# Mutating a minibinder against a Paenibacillus PucR family regulator

Target sequence: MRRLWQRFAQEDKSGELQQTLQAYYEENGEQRRIAERLAIHRNTLRYRLQRIHEATGKDPKHFRDLYTLMTARWLSALGDKENGSSV

Starting binder sequence: NMSIREFLVEFLEEFLEELAPYLSPRAYRRMREAIAKARRRVDGRPPEPPSDGDRALALFGATVNGKVVKAIREGREDEAVRILAEHAASL

Predicted complex (target, then binder):
């Protein structure tokens, strides 16, 4: 799980992908509402989802993958507190 | 073809091993016991078909996992055990 988030974070230098992931979680996966909330075109949203998938092999449109990505994010925060430089 | 409960139990097994370096041996054992009970319960049932509630259960599980991590970070290990064990018992 931590390696999954490391790949995600390496792709997401601007924070755009994390923003998109959070919106999927909060908007219950409704793509139109997500695009409106982020103030982006649906083509931009599709492109961001492709970047997440290429980096992680996960697709936030699938709730099991969303669950996995959200949990990986939480785990990365734990490592930062206790062993933030442990690799 | 894994049911939602099979998926969540398998995930909790992996999640616990990621938490283990940050847990006391007692907290790890309590979490492991709770997850093992959930595994036996899930393995003892016929596979469930997909249902409308599966998405909500998974998203609630993500919230639970976030609360568990937060409690560990803040030194509230007994709370982390309680939260995870209650979720595992619901599976």
């Amino acid at each position: 799980m931590r390696r999954l988030w490391q790949r995600f974070a390496q792709e997401d230098k601007s924070g755009e992908l994390q923003q998109t992931l959070q919106a999927y979680y909060e908007e219950n996966g409704e793509q139109r509402r997500i695009a409106e909330r982020l103030a982006i075109h649906r083509n931009t949203l599709r492109y961001r989802l492709q970047r997440i998938h290429e980096a992680t092999g996960k697709d936030p449109k699938h709730f099991r993958d969303l669950y996995t990505l959200m949990t990986a994010r939480w785990l990365s925060a734990l490592g930062d507190k206790e062993n933030g430089s442990s690799v | 073809n894994m049911s939602i409960r099979e998926f969540l139990v398998e995930f909790l097994e992996e999640f616990l091993e990621e938490l283990a370096p940050y847990l006391s041996p007692r907290a790890y054992r309590r979490m492991r016991e709770a997850i093992a009970k959930a595994r036996r319960r899930v393995d003892g049932r016929p596979p469930e078909p997909p249902s409308d509630g599966d998405r909500a259960l998974a998203l609630f599980g993500a919230t639970v996992n976030g609360k568990v991590v937060k409690a560990i970070r803040e030194g509230r290990e007994d709370e982390a055990v309680r939260i995870l064990a209650e979720h595992a018992a619901s599976l």

The target is a PucR family transcriptional regulator from Paenibacillus, possibly a single domain of it, and the binder is a 91-residue minibinder. The site centers on a helical, largely hydrophobic stretch of the target that includes Phe63, Tyr67, Thr71, Trp74, Leu75 and Leu78. Target Arg2, Tyr25 and Asn28 offer additional polar contacts. The starting design, which is the initial lead, meets this surface mainly through helices 1 and 3.

Nothing here is measured in a lab: the structures are predicted, and each effect is judged by computation.

## 1. L59R

Leu59, in binder helix 3, rests against target Tyr25 and Leu66, and the mutation replaces it with a charged arginine. Computationally, the binder carrying L59R binds less favorably than the starting design, which remains the lead. Arg59 keeps the contact with Tyr25 but loses Leu66, suggesting that a charged side chain is a poor substitute on this nonpolar patch.

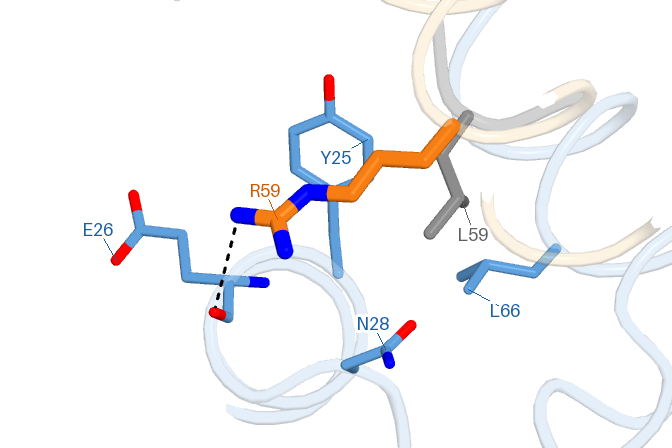
L59R beside target Tyr25, Glu26, Asn28 and Leu66, with the old side chain gray, the new one orange and target residues blue. In every panel, a dashed line is a polar contact in that particular model; a bond that most other predictions lack is treated as absent in the text.

## 2. V69L

Val69, further along binder helix 3, touches target Trp74 and Leu78. The V69L mutant is set against the current lead, and its predicted binding is inferior, so valine stays. Leu69 reaches target Leu75 as well, but binder Tyr22 no longer lies against target Arg2. The longer side chain may nudge neighboring parts of the interface out of position.

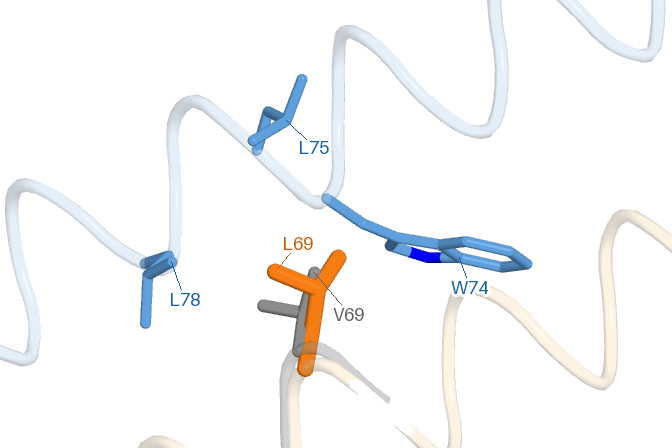
V69L with target Trp74, Leu75 and Leu78.

## 3. F11S

Phe11, in binder helix 1, spreads its ring over target Met1, Tyr67, Thr68 and Thr71. If F11S is engineered into this binder, the target is predicted to find it a tighter partner. The mutant becomes the current lead.

Ser11 touches only Tyr67, but contacts shift elsewhere. Binder Leu19 meets target Leu75, and the backbones of binder Ala62 and Thr63 hydrogen-bond to target Trp74 and Tyr25, respectively, while binder Arg55 loses some packing against target Asn28. Removing the bulky ring plausibly lets both helices settle onto the target.

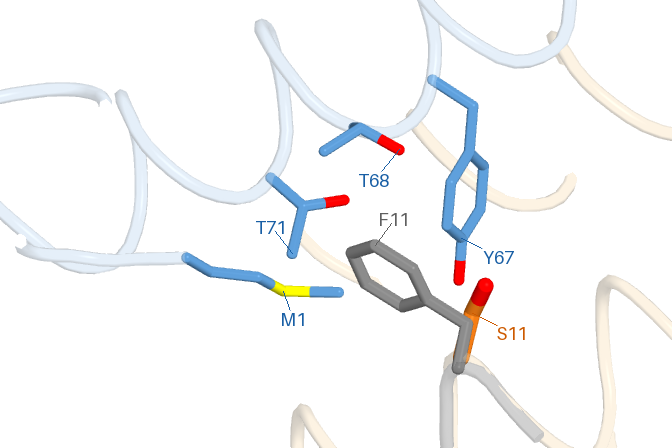
F11S with target Met1, Tyr67, Thr68 and Thr71.

## 4. A58P

Ala58, in binder helix 3, sits against target Phe63. With A58P, the binder is expected to bind less tightly than the current lead, and the mutation is dropped. Pro58 still touches Phe63, but binder Asp54 loses that ring, while binder Ile4 gains target Arg64. Proline lacks the backbone NH that a helix uses for hydrogen bonding, so local distortion is a likely cause.

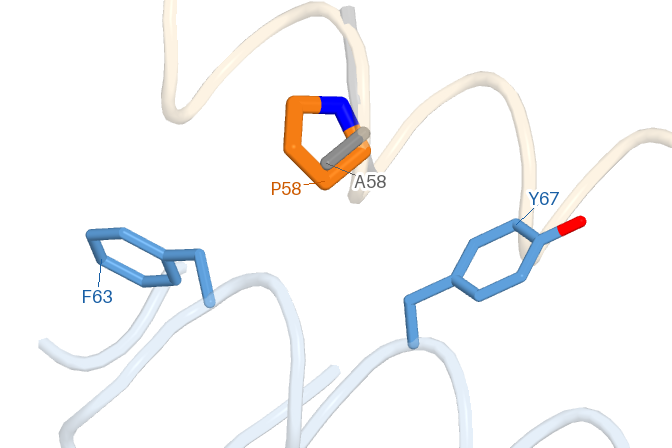
A58P with target Phe63 and Tyr67.

## 5. A62I

Ala62, in binder helix 3, contacts target Tyr67 and hydrogen-bonds through its backbone to Trp74. In the computed comparison, the binder carrying A62I binds more favorably than the current lead. It takes over, carrying F11S/A62I.

Ile62 keeps those interactions and also reaches target Tyr25, Leu66 and Met70, apparently filling a hydrophobic hollow that alanine leaves open. This seems to outweigh the losses nearby, where binder Leu59 parts from target Leu66 and binder Thr63 gives up its backbone hydrogen bond to target Tyr25.

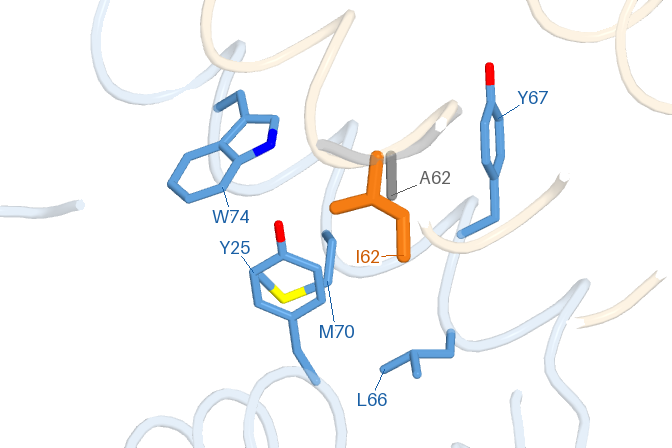
A62I with target Tyr25, Leu66, Tyr67, Met70 and Trp74.

## 6. T63D

Thr63, in binder helix 3, still hydrogen-bonds to target Tyr25 through its side chain. Set against the current lead, the T63D mutant is about equal in predicted binding and is not adopted. Asp63 only grazes Tyr25, which suggests that the threonine's hydrogen bond contributes little on balance.

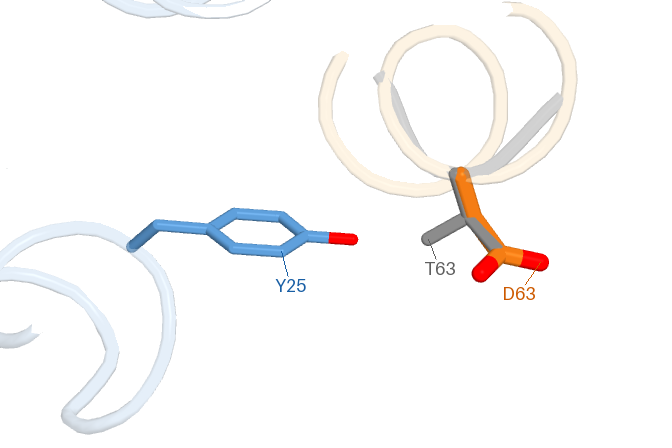
T63D with target Tyr25.

## 7. E18D

Glu18, in binder helix 1, forms a salt bridge with target Arg2 and leans on Leu75. If E18D shortens this side chain, the target is predicted to find the binder an essentially unchanged partner, so the lead keeps glutamate. Asp18 holds on to Leu75 and trades the salt bridge for a hydrogen bond to the backbone of target Met1. One polar interaction may compensate for the other.

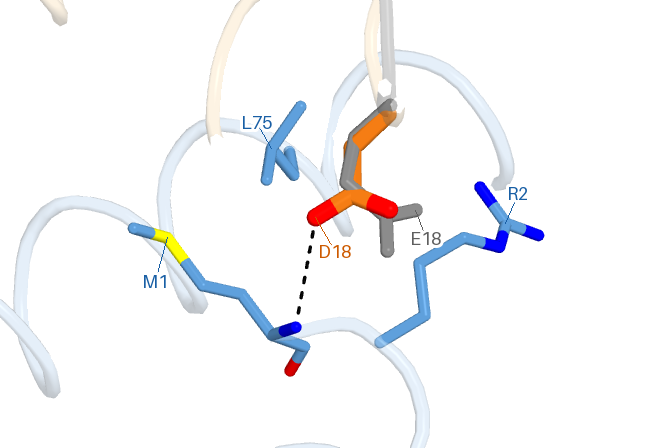
E18D with target Met1, Arg2 and Leu75.

## 8. G61L

Gly61, in binder helix 3, makes only glancing contact with target Tyr67. With G61L, the binder is expected to bind far less tightly than the current lead, and glycine stays. Leu61 presses against Tyr67, while binder Tyr22 loses both its hydrogen bond and its packing with target Arg2. A bulky side chain here may act as a wedge that shifts the binder across the site.

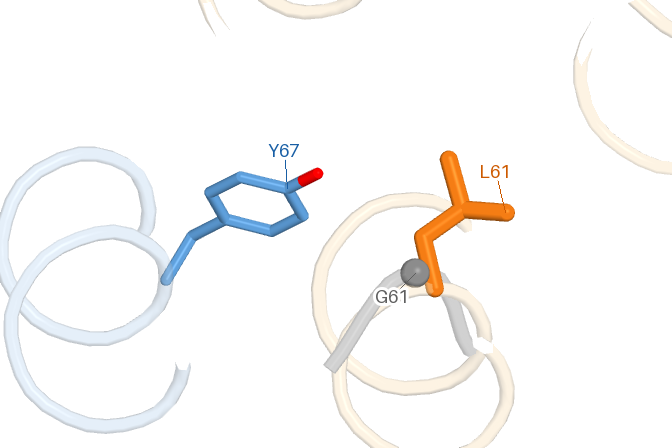
G61L with target Tyr67.

## 9. G61R

The same binder glycine, at the edge of target Tyr67, now becomes a long, flexible arginine. Computationally, G61R binds unfavorably compared with the current lead and is set aside. Arg61 lies against Tyr67, and binder Leu59 picks up target Asn28 and Leu66, so the contacts alone do not explain the decline. Since a nonpolar and a charged replacement both do worse, size is the likeliest shared problem.

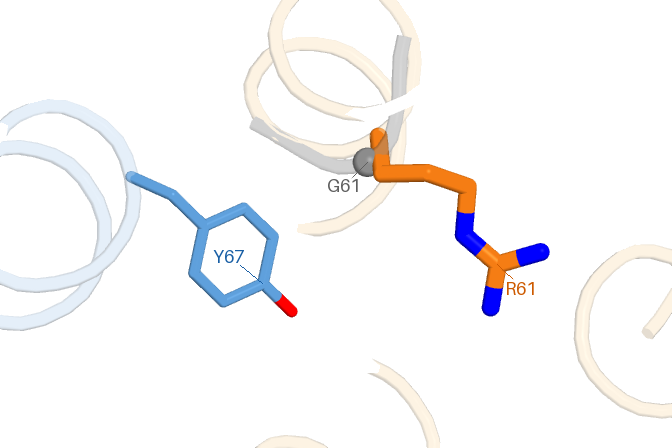
G61R with target Tyr67.

## 10. L8M

Leu8 meets target Tyr67 from binder helix 1. When the L8M mutant is compared with the current lead, its modelled binding is much the same, and leucine is retained. Met8 hardly reaches Tyr67, and binder Tyr22 loses its hydrogen bond to target Arg2. Neither interaction appears decisive.

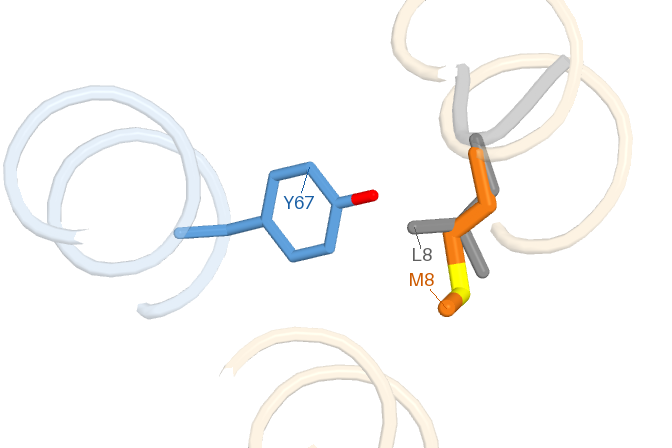
L8M with target Tyr67.

## 11. V69A

Binder Val69, which lies against target Trp74 and Leu78, is trimmed to alanine. If V69A is built in, the target is expected to hold the binder about as well as before, and the lead is unchanged. Ala69 touches only Trp74. Binder Tyr22 gains target Gly79, and binder Arg73 loses target Ala77. Taken with V69L, this suggests that the position tolerates losing bulk more readily than gaining it.

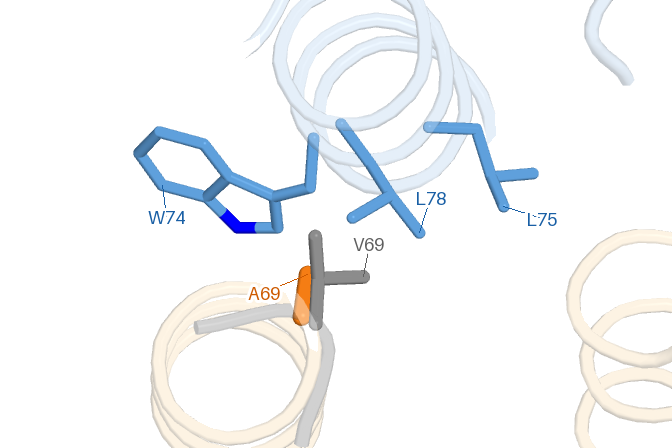
V69A with target Trp74, Leu75 and Leu78.

## 12. R55Q

In the current lead, Arg55 of helix 3 hydrogen-bonds to the backbone of target Asn28 and rests against Asn28 and Phe63. With R55Q, the binder is expected to bind about as tightly, so arginine stays. Gln55 preserves the hydrogen bond and the Phe63 contact, implying that the positive charge is dispensable.

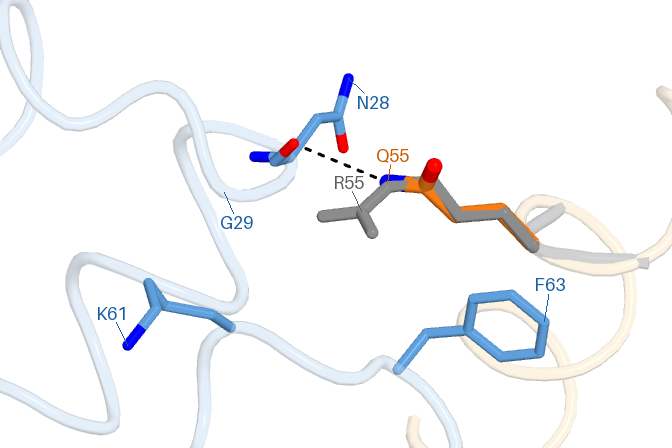
R55Q with target Asn28, Gly29, Lys61 and Phe63.

## 13. I72L

Ile72, in binder helix 3, contacts target Leu78. By computation, the binder carrying I72L binds comparably to the current lead, and the mutation is not carried forward. Leu72 makes the same contact, so the branching of the side chain seems to matter little here.

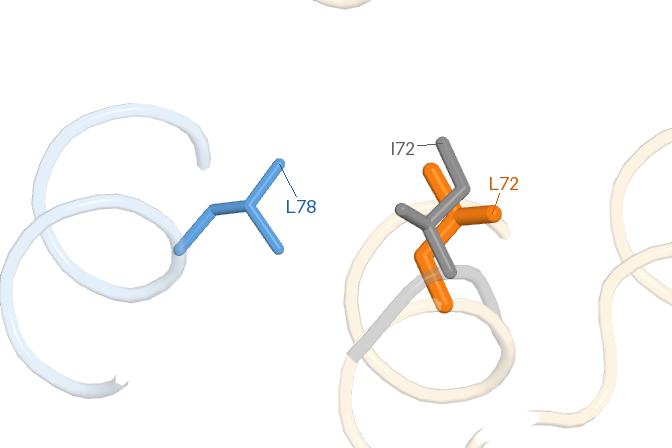
I72L with target Leu78.

## 14. Y22W

Tyr22, in binder helix 1, hydrogen-bonds to target Arg2 and lies against Arg2 and Leu78. The Y22W mutant is set against the current lead, and its predicted binding is practically indistinguishable, so tyrosine remains. Trp22 leaves Arg2, keeps Leu78 and adds target Gly79 and Glu82, while the backbone of binder Arg73 hydrogen-bonds to target Lys81. The gains and losses probably cancel.

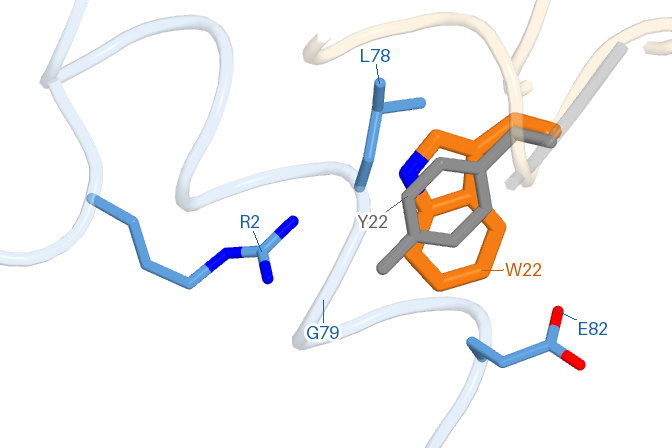
Y22W with target Arg2, Leu78, Gly79 and Glu82.

## 15. I62L

Binder Ile62 nestles among target Tyr25, Leu66, Tyr67 and Met70, with its backbone hydrogen-bonded to Trp74. If I62L is introduced, the target is predicted to find the binder a looser partner, so the lead keeps isoleucine. Leu62 gains packing against Trp74 but loses the hydrogen bond and the Leu66 contact. The two side chains are the same size, which points to shape as the deciding feature.

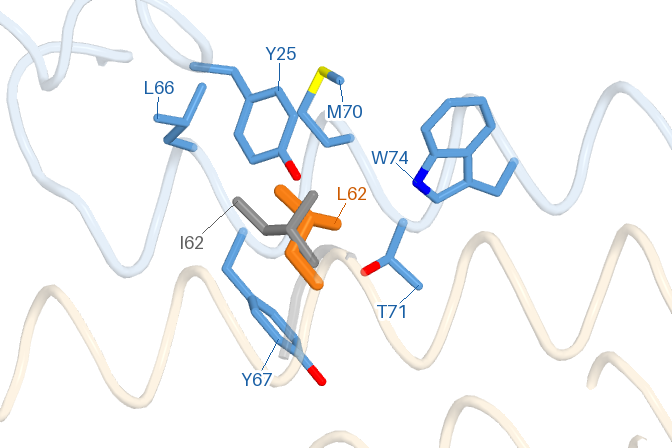
I62L with target Tyr25, Leu66, Tyr67, Met70, Thr71 and Trp74.

## 16. F7V

Phe7, in binder helix 1, lays its ring against target Arg64 and Tyr67. With F7V, the binder is expected to bind much less tightly than the current lead, and the mutation is dropped. Val7 retains Arg64 but falls short of Tyr67, and binder Tyr22 loses its packing against target Arg2. The aromatic ring probably anchors this end of the helix.

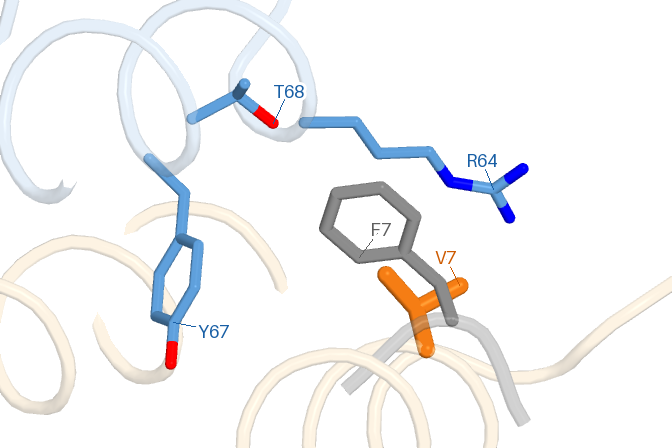
F7V with target Arg64, Tyr67 and Thr68.

## The final design

The best design is F11S/A62I. Its predicted binding is far better than that of the starting design, and its interface is modelled with confidence.

Final binder sequence: NMSIREFLVESLEEFLEELAPYLSPRAYRRMREAIAKARRRVDGRPPEPPSDGDRALALFGITVNGKVVKAIREGREDEAVRILAEHAASL

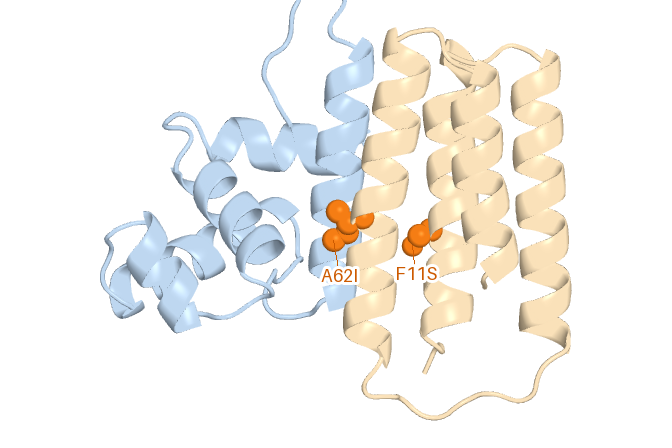
The whole final complex, with the target pale blue, the binder pale orange and the F11S/A62I side chains as orange spheres.

## What this target wants from a binder

The predictions favor a close hydrophobic fit around target Tyr67. Binder position 7 does much better with phenylalanine, which spans target Arg64 and Tyr67, than with valine. Position 62 prefers isoleucine to alanine or leucine, apparently because it fits among target Tyr25, Leu66, Tyr67 and Met70. Nearby, small residues are favored: serine over phenylalanine at 11, and glycine at 61.

Other positions look more forgiving. The substitutions tried at binder positions 8, 18, 22, 55, 63 and 72 leave predicted binding about level, as does alanine at 69. Binder Phe15 against target Thr71 and Leu75, and the hydrogen bonds from binder Asn65 to target Tyr67 and Thr71, appear in both the starting and final models, but their importance is untested.

The predictions argue against bulk at binder positions 11 and 61, leucine at 69, proline at 58 and, at least in the starting design, arginine at 59. Extra contact at one residue is an unreliable guide on this surface, where a larger side chain seems to help only if there is room for it.